A binder for this site on a RecB family exonuclease from Fletchervirus has to satisfy mixed chemistry. The surface combines exposed backbone, which needs hydrogen-bond partners once water is displaced, with greasy side chains and a scattering of charges.

The target sequence is: MKYRYSYSRLECFRQCKLKFKYSYIDKISIPKDQTALIKGSYIHWLIEQSFKEEPIEVSKSYHNPLINADQYKEYNEIFEKFKETEKYKNIKDLPALGNEVNWALDSKLNPTNYYGNDYVIRGTIDYIAIKNRCAIIIDWKTGKTKDKKYIPDANQLALYAIWAEKVLNVDKIICQFVYVETNDFHTYTYTSDDLVPLKKQFAQDIMSIENEKAFIANPGILCNWCEFKSMCDSFKNSSYNRE

The starting binder, a 77-residue miniprotein, is: MSRRLRRALARLQRELERELGSKVILNVKRSYAYVIYRDPGGNVVAVGYRSPIRRPPDASPREVVRRIRRAVRRAAR

In silico complex, binder last:
């Protein structure tokens, strides 16, 4: 394998092969607004702390110099509002196995050592509980709810289910995207049979990237929002460039 | 995470898998760590430690390994 993967890297390639090359092969770093990333990281941390038996004082335990006082207030309000929802209360009552659970898969999409060298794709699951031989996996989303029809079947949660099916002694895996700000959620339920075609799709996606040689750009209207547009000759020479 | 810590954790995970006879998920974070494994009865369990909020940000690899092994030993009693 030439590369190591994450779900985000697979999605980047699907969006634009040249963007994948700039980002992960050439490793070109373009300064951009990190507000959404920083917000999400802090709110994830707040949720994680709230599930501990002995929660720590938030203001004394978390410091990010890129978050100002008004942002801390805003993000804390988002989290406190989420805590009052039925969804939060129901999740809190589950028999949690863990938060921020490391996972890794090898080239055959079998579980492997997260800290080793045999993994091809790895990541972290926000929350896992096991109840009645069912794994319950939660991924916290900040921002606006994404319409479920635009989420591919072979998505982020499907990777978690592929791993969980082999590692956790369960009959069924229920995965959810939980949208913290809008109190929406999308549910995906998997049994072993459901995962067979998804594993094939992920394996095909990975091999497509491993075999790619040209990394040809895919110009389109969305290039106007790409961080590489100022250096991308394909966009500059396309009909989508409105200069 | 330092290269020394990553190597120590990779070794620890392999050792625990041999000792426990099952796949092991090793989660090491700044303020806590835990091990998920299958006990002799087939149940998936989690054991670990949580550091006080005032401890230094990073423990040495040797200390992290020691704390994890102590948590596993306590669970086996």
């Amino acid at each position: 394998m030439k590369y190591r993967y994450s779900y985000s890297r697979l999605e980047c390639f699907r969006q634009c092969k040249l963007k994948f090359k700039y980002s992960y092969i050439d490793k070109i770093s373009i300064p951009k607004d990190q507000t959404a990333l920083i917000k999400g990281s802090y709110i994830h941390w707040l949720i994680e702390q709230s599930f501990k038996e002995e929660p720590i004082e938030v203001s004394k335990s978390y410091h990010n110099p890129l978050i100002n006082a008004d942002q801390y207030k805003e993000y804390n309000e988002i989290f406190e509002k989420f805590k009052e929802t039925e969804k939060y209360k129901n999740i809190k009552d589950l028999p949690a196995l863990g938060n921020e659970v490391n996972w890794a898969l090898d080239s055959k999409l079998n579980p492997t050592n997260y800290y080793g060298n045999d993994y091809v794709i790895r990541g972290t699951i926000d929350y896992i509980a096991i109840k009645n031989r069912c794994a319950i996996i939660i991924d916290w989303k900040t921002g606006k709810t994404k319409d479920k029809k635009y989420i591919p079947d072979a998505n982020q949660l499907a990777l978690y289910a592929i791993w969980a099916e082999k590692v956790l002694n369960v009959d069924k895996i229920i995965c959810q995207f939980v949208y913290v700000e809008t109190n929406d959620f999308h549910t995906y339920t998997y049994t072993s049979d459901d995962l067979v075609p998804l594993k094939k799709q992920f394996a095909q996606d990975i091999m497509s990237i491993e075999n790619e040689k040209a990394f040809i750009a895919n110009p389109g209207i969305l290039c106007n929002w790409c961080e590489f547009k100022s250096m991308c000759d394909s966009f500059k020479n396309s009909s989508y460039n409105r200069e | 995470m330092s290269r020394r810590l990553r190597r120590a954790l990779a070794r620890l995970q392999r050792e625990l898998e041999r000792e426990l006879g099952s796949k092991v998920i090793l989660n090491v974070k700044r303020s806590y760590a835990y091990v998920i494994y299958r006990d002799p009865g087939g149940n998936v369990v989690a054991v670990g430690y949580r550091s006080p909020i005032r401890r230094p940000p990073d423990a040495s690899p040797r200390e992290v390994v020691r704390r994890i092994r102590r948590a596993v030993r306590r669970a086996a009693r």

Every structure and every effect on binding described here is computed, not measured. Each design makes one change to the baseline, the best binder so far.

Predicted binding after Y34F remains comparable. On the binder's second strand, Tyr34 rests against target Gly98 and hydrogen-bonds to the backbone of Asn99. Phenylalanine, lacking the hydroxyl, gives up those contacts and packs on target Val101 instead, perhaps an even trade.

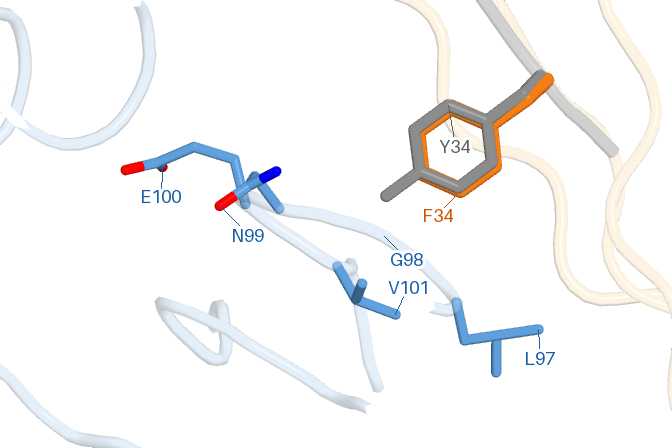
Y34F beside target residues Leu97 to Val101, with the old side chain in gray, the new one in orange and the target in blue. Each close-up shows one of several predicted models, with close polar atoms joined by dashes; the text goes by what most predictions agree on, which may be fewer bonds.

Against the baseline, N27D is predicted to make a poorer binder. Asn27, on the binder's first strand, packs on target Val101 and Asn102 and hydrogen-bonds to Asn102 and the Glu100 backbone. With aspartate, no reliable binding arrangement emerges. It has much the same shape, but its side chain cannot donate a hydrogen bond and would bring negative charge near Glu100.

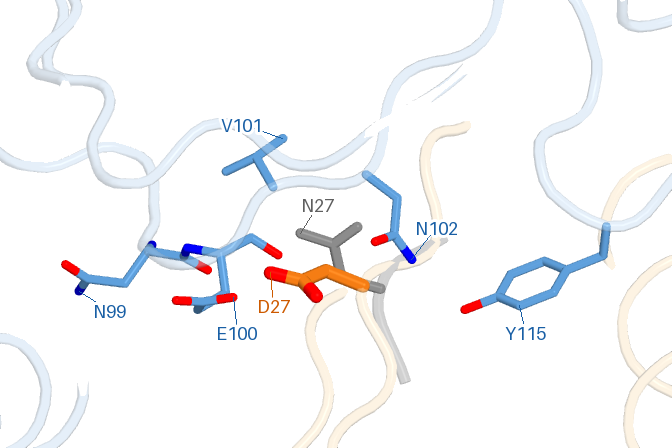
N27D, overlaid on the earlier pose, near target Glu100, Val101 and Asn102.

Introducing I25E decreases the predicted affinity. Ile25, on the same strand, sits against target Trp163 and Val167, and the glutamate variant cannot be placed with confidence. Burying a carboxylate on this nonpolar patch is probably too costly.

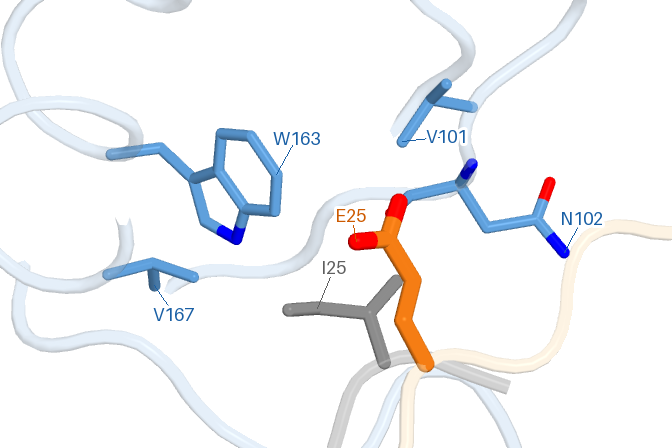
I25E, overlaid on the earlier pose, near target Trp163 and Val167.

Computed affinity is maintained following I36V. Ile36, on the binder's second strand, spans target Leu97 and Val101, whereas the shorter valine reaches only Leu97. Binder Val44 also loses touch with Leu97, so this patch seems to tolerate slightly looser packing.

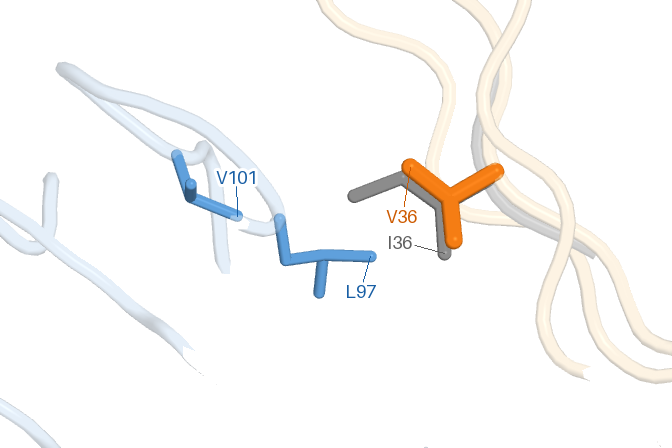
I36V with target Leu97 and Val101.

Modelled binding is much the same after I53V. Ile53, in a binder loop, leans on target Ile56, but valine finds no lasting partner. Neighbouring binder Arg54 picks up target Tyr62, which may compensate.

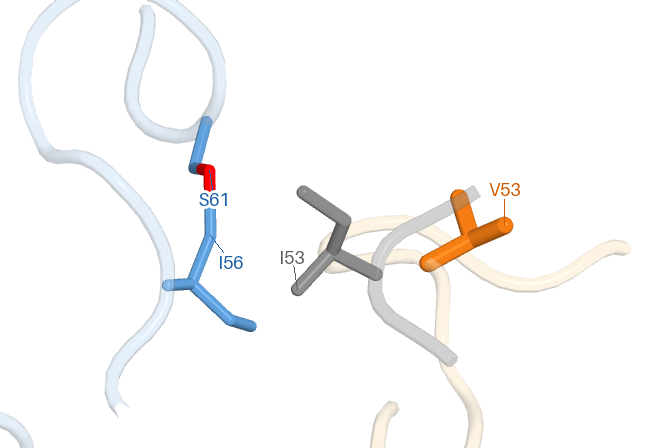
I53V near target Ile56 and Ser61.

S31N is expected to leave the binder about as good as the baseline. Binder Ser31 lies in a loop with no stable target contact, and asparagine only grazes target Ile56, apparently too lightly to matter.

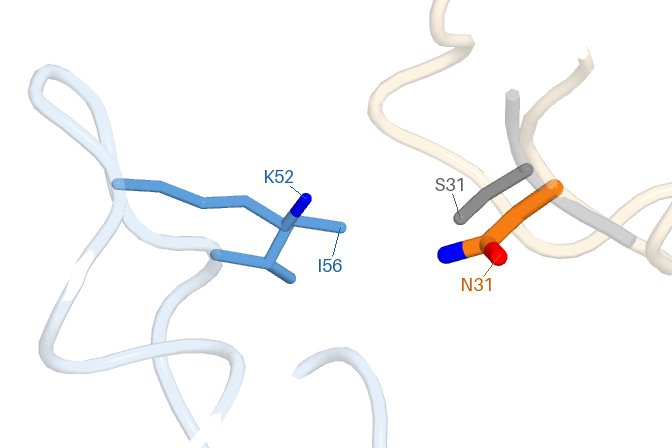
S31N near target Lys52 and Ile56.

Introducing Y34Q leaves predicted affinity essentially unchanged. Glutamine gives up the tyrosine's packing and hydrogen bond, merely brushing target Leu97, Gly98 and Val101. Binder Tyr32 switches from target Glu48 to the Asn99 backbone, possibly filling the gap.

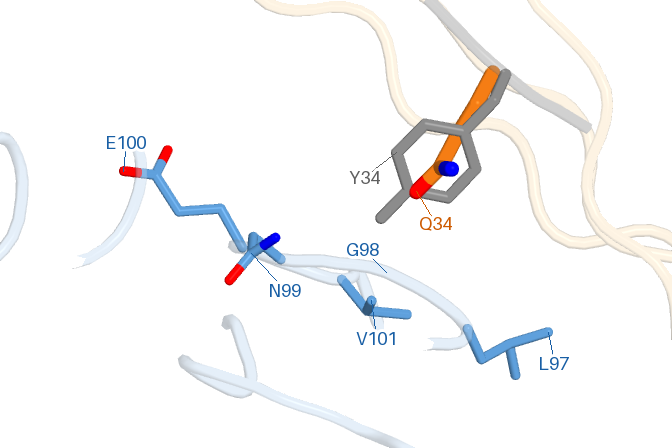
Y34Q beside target residues Leu97 to Val101.

Predicted affinity falls with N27H. The contacts of binder Asn27 with target Glu100, Val101 and Asn102 give way to an uncertain complex. Histidine can both donate and accept hydrogen bonds, so its failure suggests that size and geometry matter here too.

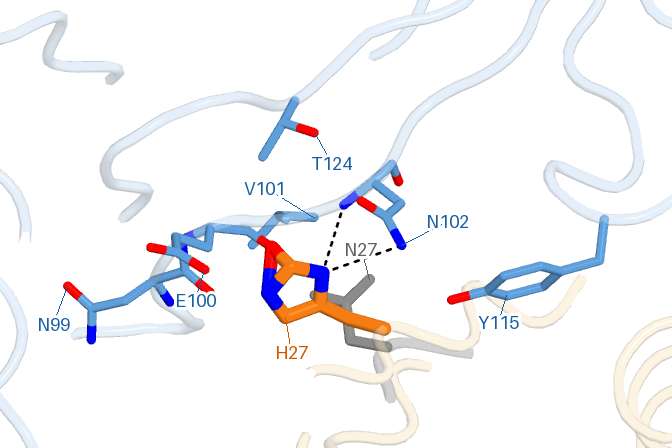
N27H among target Glu100, Val101, Asn102 and Tyr115.

Computed binding improves greatly after K23L. Lys23, in the loop before the binder's first strand, hardly reaches target Pro111. Leucine packs on both Pro111 and Val167, probably because a compact, uncharged side chain suits these nonpolar neighbours. Although binder Asn27 loses its bond to the target's Glu100 backbone, this design becomes the baseline.

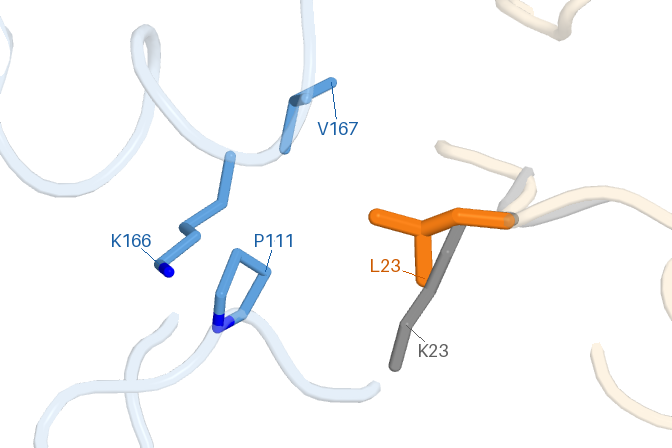
K23L with target Pro111, Lys166 and Val167.

Against this new baseline, Y34E is predicted to give a weaker binder. Glutamate loses the tyrosine's hydrogen bond and only skims target Leu97 and Gly98, and new hydrogen bonds from binder Asn27 and Tyr32 do not make up for it. Since phenylalanine and glutamine are tolerated, albeit on the earlier baseline, the likely problem is negative charge near target Glu100.

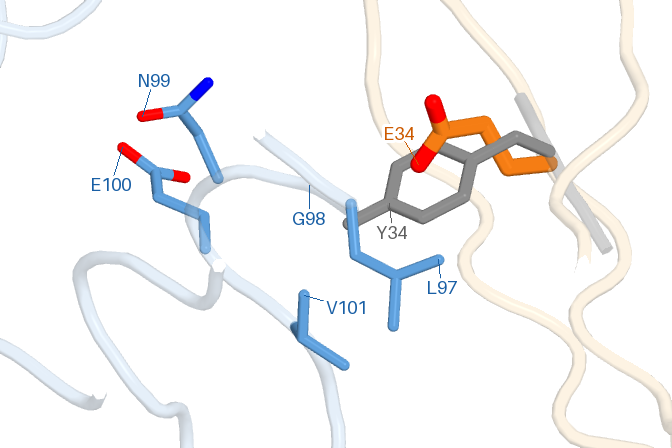
Y34E beside target residues Leu97 to Val101.

Introducing N27R sharply reduces the expected affinity. In the baseline, binder Asn27 packs on target Val101 and Asn102 and bonds to the latter's backbone. Arginine yields no trustworthy model of the complex. With acidic, aromatic and basic replacements all faring badly, the position seems to need a small, neutral amide.

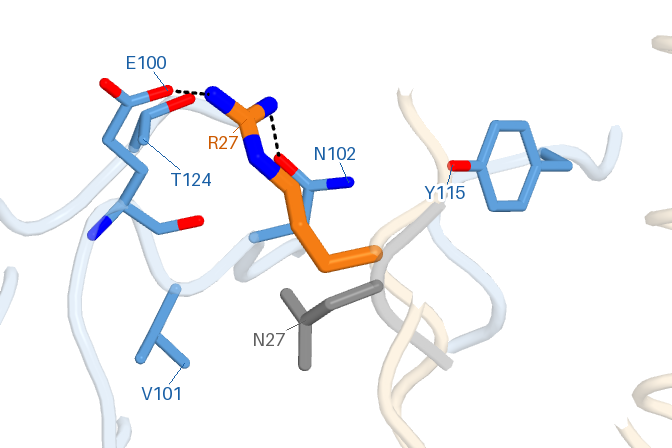
N27R among target Glu100, Val101, Asn102 and Thr124.

Modelled affinity drops steeply following Y32M. From its binder loop, Tyr32 hydrogen-bonds to target Glu48, while methionine makes only glancing contact with Glu48 and Lys52. A nonpolar chain presumably offers little to these charged residues. The Glu48 bond may not be the whole story, since Y34Q also loses it, but there Tyr32 finds another partner.

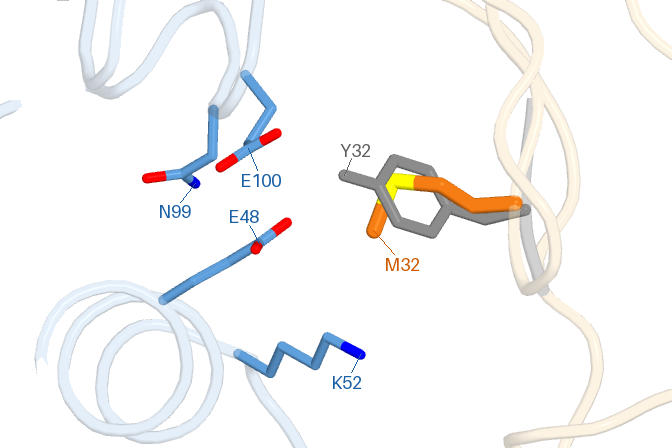
Y32M near target Glu48 and Lys52.

Predicted binding deteriorates badly after I25L. Binder Ile25 packs on target Trp163 and Val167, yet its isomer leucine leaves the pose unresolved. Being hydrophobic is evidently not enough. Leucine branches one carbon farther from the backbone, which may fit the patch poorly or support the strand less well.

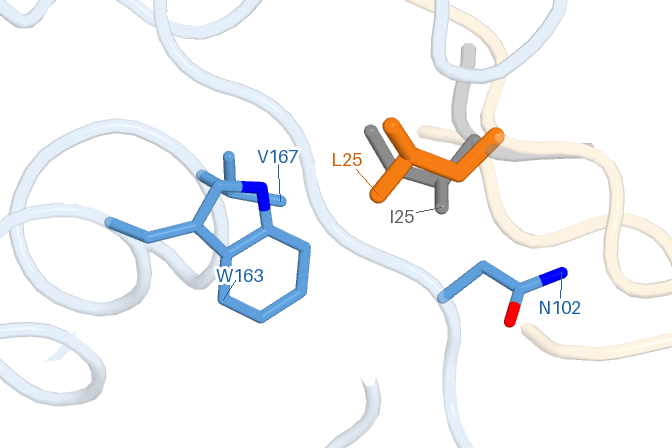
I25L near target Asn102, Trp163 and Val167.

Compared with the baseline, I25V is predicted to make a far better binder. Valine keeps target Trp163 but lets go of Val167. Elsewhere, binder Arg50 gains packing on target Ile56 and binder Asn27 loses it on Val101. These contacts do not explain so large a gain. One possibility is that valine retains isoleucine's strand-friendly beta branch while fitting more easily. The change is carried forward.

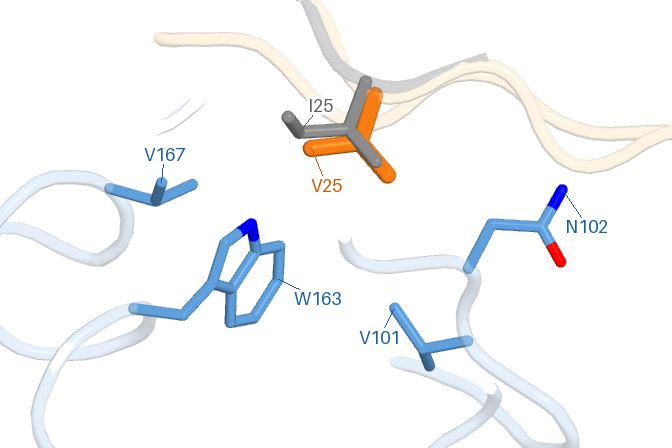
I25V with target Val101, Asn102, Trp163 and Val167.

Introducing Q13E raises the predicted affinity. On the binder's first helix, Gln13 simply packs on target Asn113. Glutamate packs along Asn113, Tyr114 and Tyr115 and hydrogen-bonds to the backbone of Tyr114, Tyr115 and Gly116. A carboxylate is a good acceptor for a run of backbone NH groups, which plausibly explains the gain. Binder Tyr49 also gains contacts with target Ala96 and Gly98, while binder Ala10 and Arg50 each lose a hydrogen bond. This design is the new baseline.

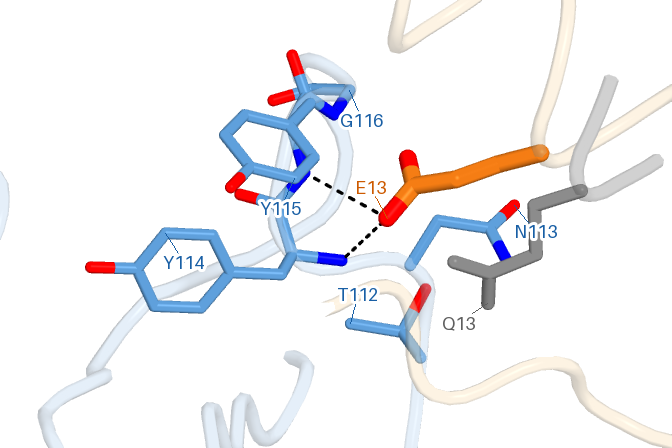
Q13E beside the target loop from Thr112 to Gly116.

Computed affinity decreases sharply following L26Q. Leu26, on the binder's first strand, packs on target Tyr115 and hydrogen-bonds through its backbone to Asn102. Glutamine still touches Tyr115, but that bond disappears, as do the bonds from binder Asn27 to the target's Asn102 backbone and from binder Lys29 to its Glu100 backbone. Asn27 bonds to the Glu100 backbone instead, suggesting that the strand shifts without its hydrophobic anchor.

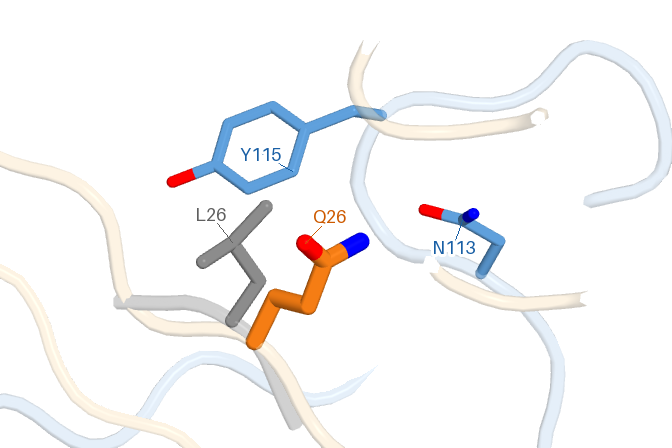
L26Q with target Asn113 and Tyr115.

The best design overall carries Q13E/K23L/I25V. It is predicted to bind far better than the starting binder, with a confidently modelled interface.

Its sequence is: MSRRLRRALARLERELERELGSLVVLNVKRSYAYVIYRDPGGNVVAVGYRSPIRRPPDASPREVVRRIRRAVRRAAR

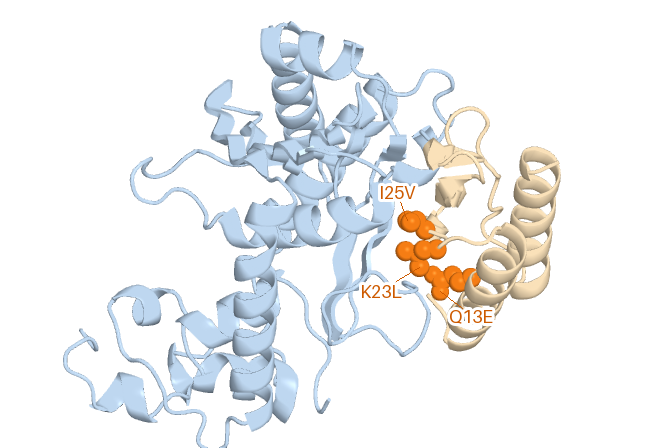
The final complex, with the target in pale blue, the binder in pale orange and the changed side chains as orange spheres.

For this target, the predictions favor a binder whose first strand lies closely against target Glu100 to Asn102 and Tyr115. On the binder, that means a small, beta-branched valine at 25 against target Trp163, leucine at 26 against Tyr115, and asparagine at 27 bonded to Asn102. Around this core, they favor a hydrophobic leucine at 23 beside target Pro111, glutamate at 13 facing the backbone of Tyr114 to Gly116, and tyrosine at 32 reaching Glu48. Binder Met1, Arg6, Leu9 and Ala10 also surround target Tyr115, and Val44 covers Leu97, Ile130 and Leu168, though these positions are untested.

Binder positions 31, 36 and 53 accept conservative changes, and 34 accepts phenylalanine or glutamine. The predictions argue against negative charge at 25, 27 or 34, larger side chains at 27, leucine at 25, glutamine at 26 and methionine at 32.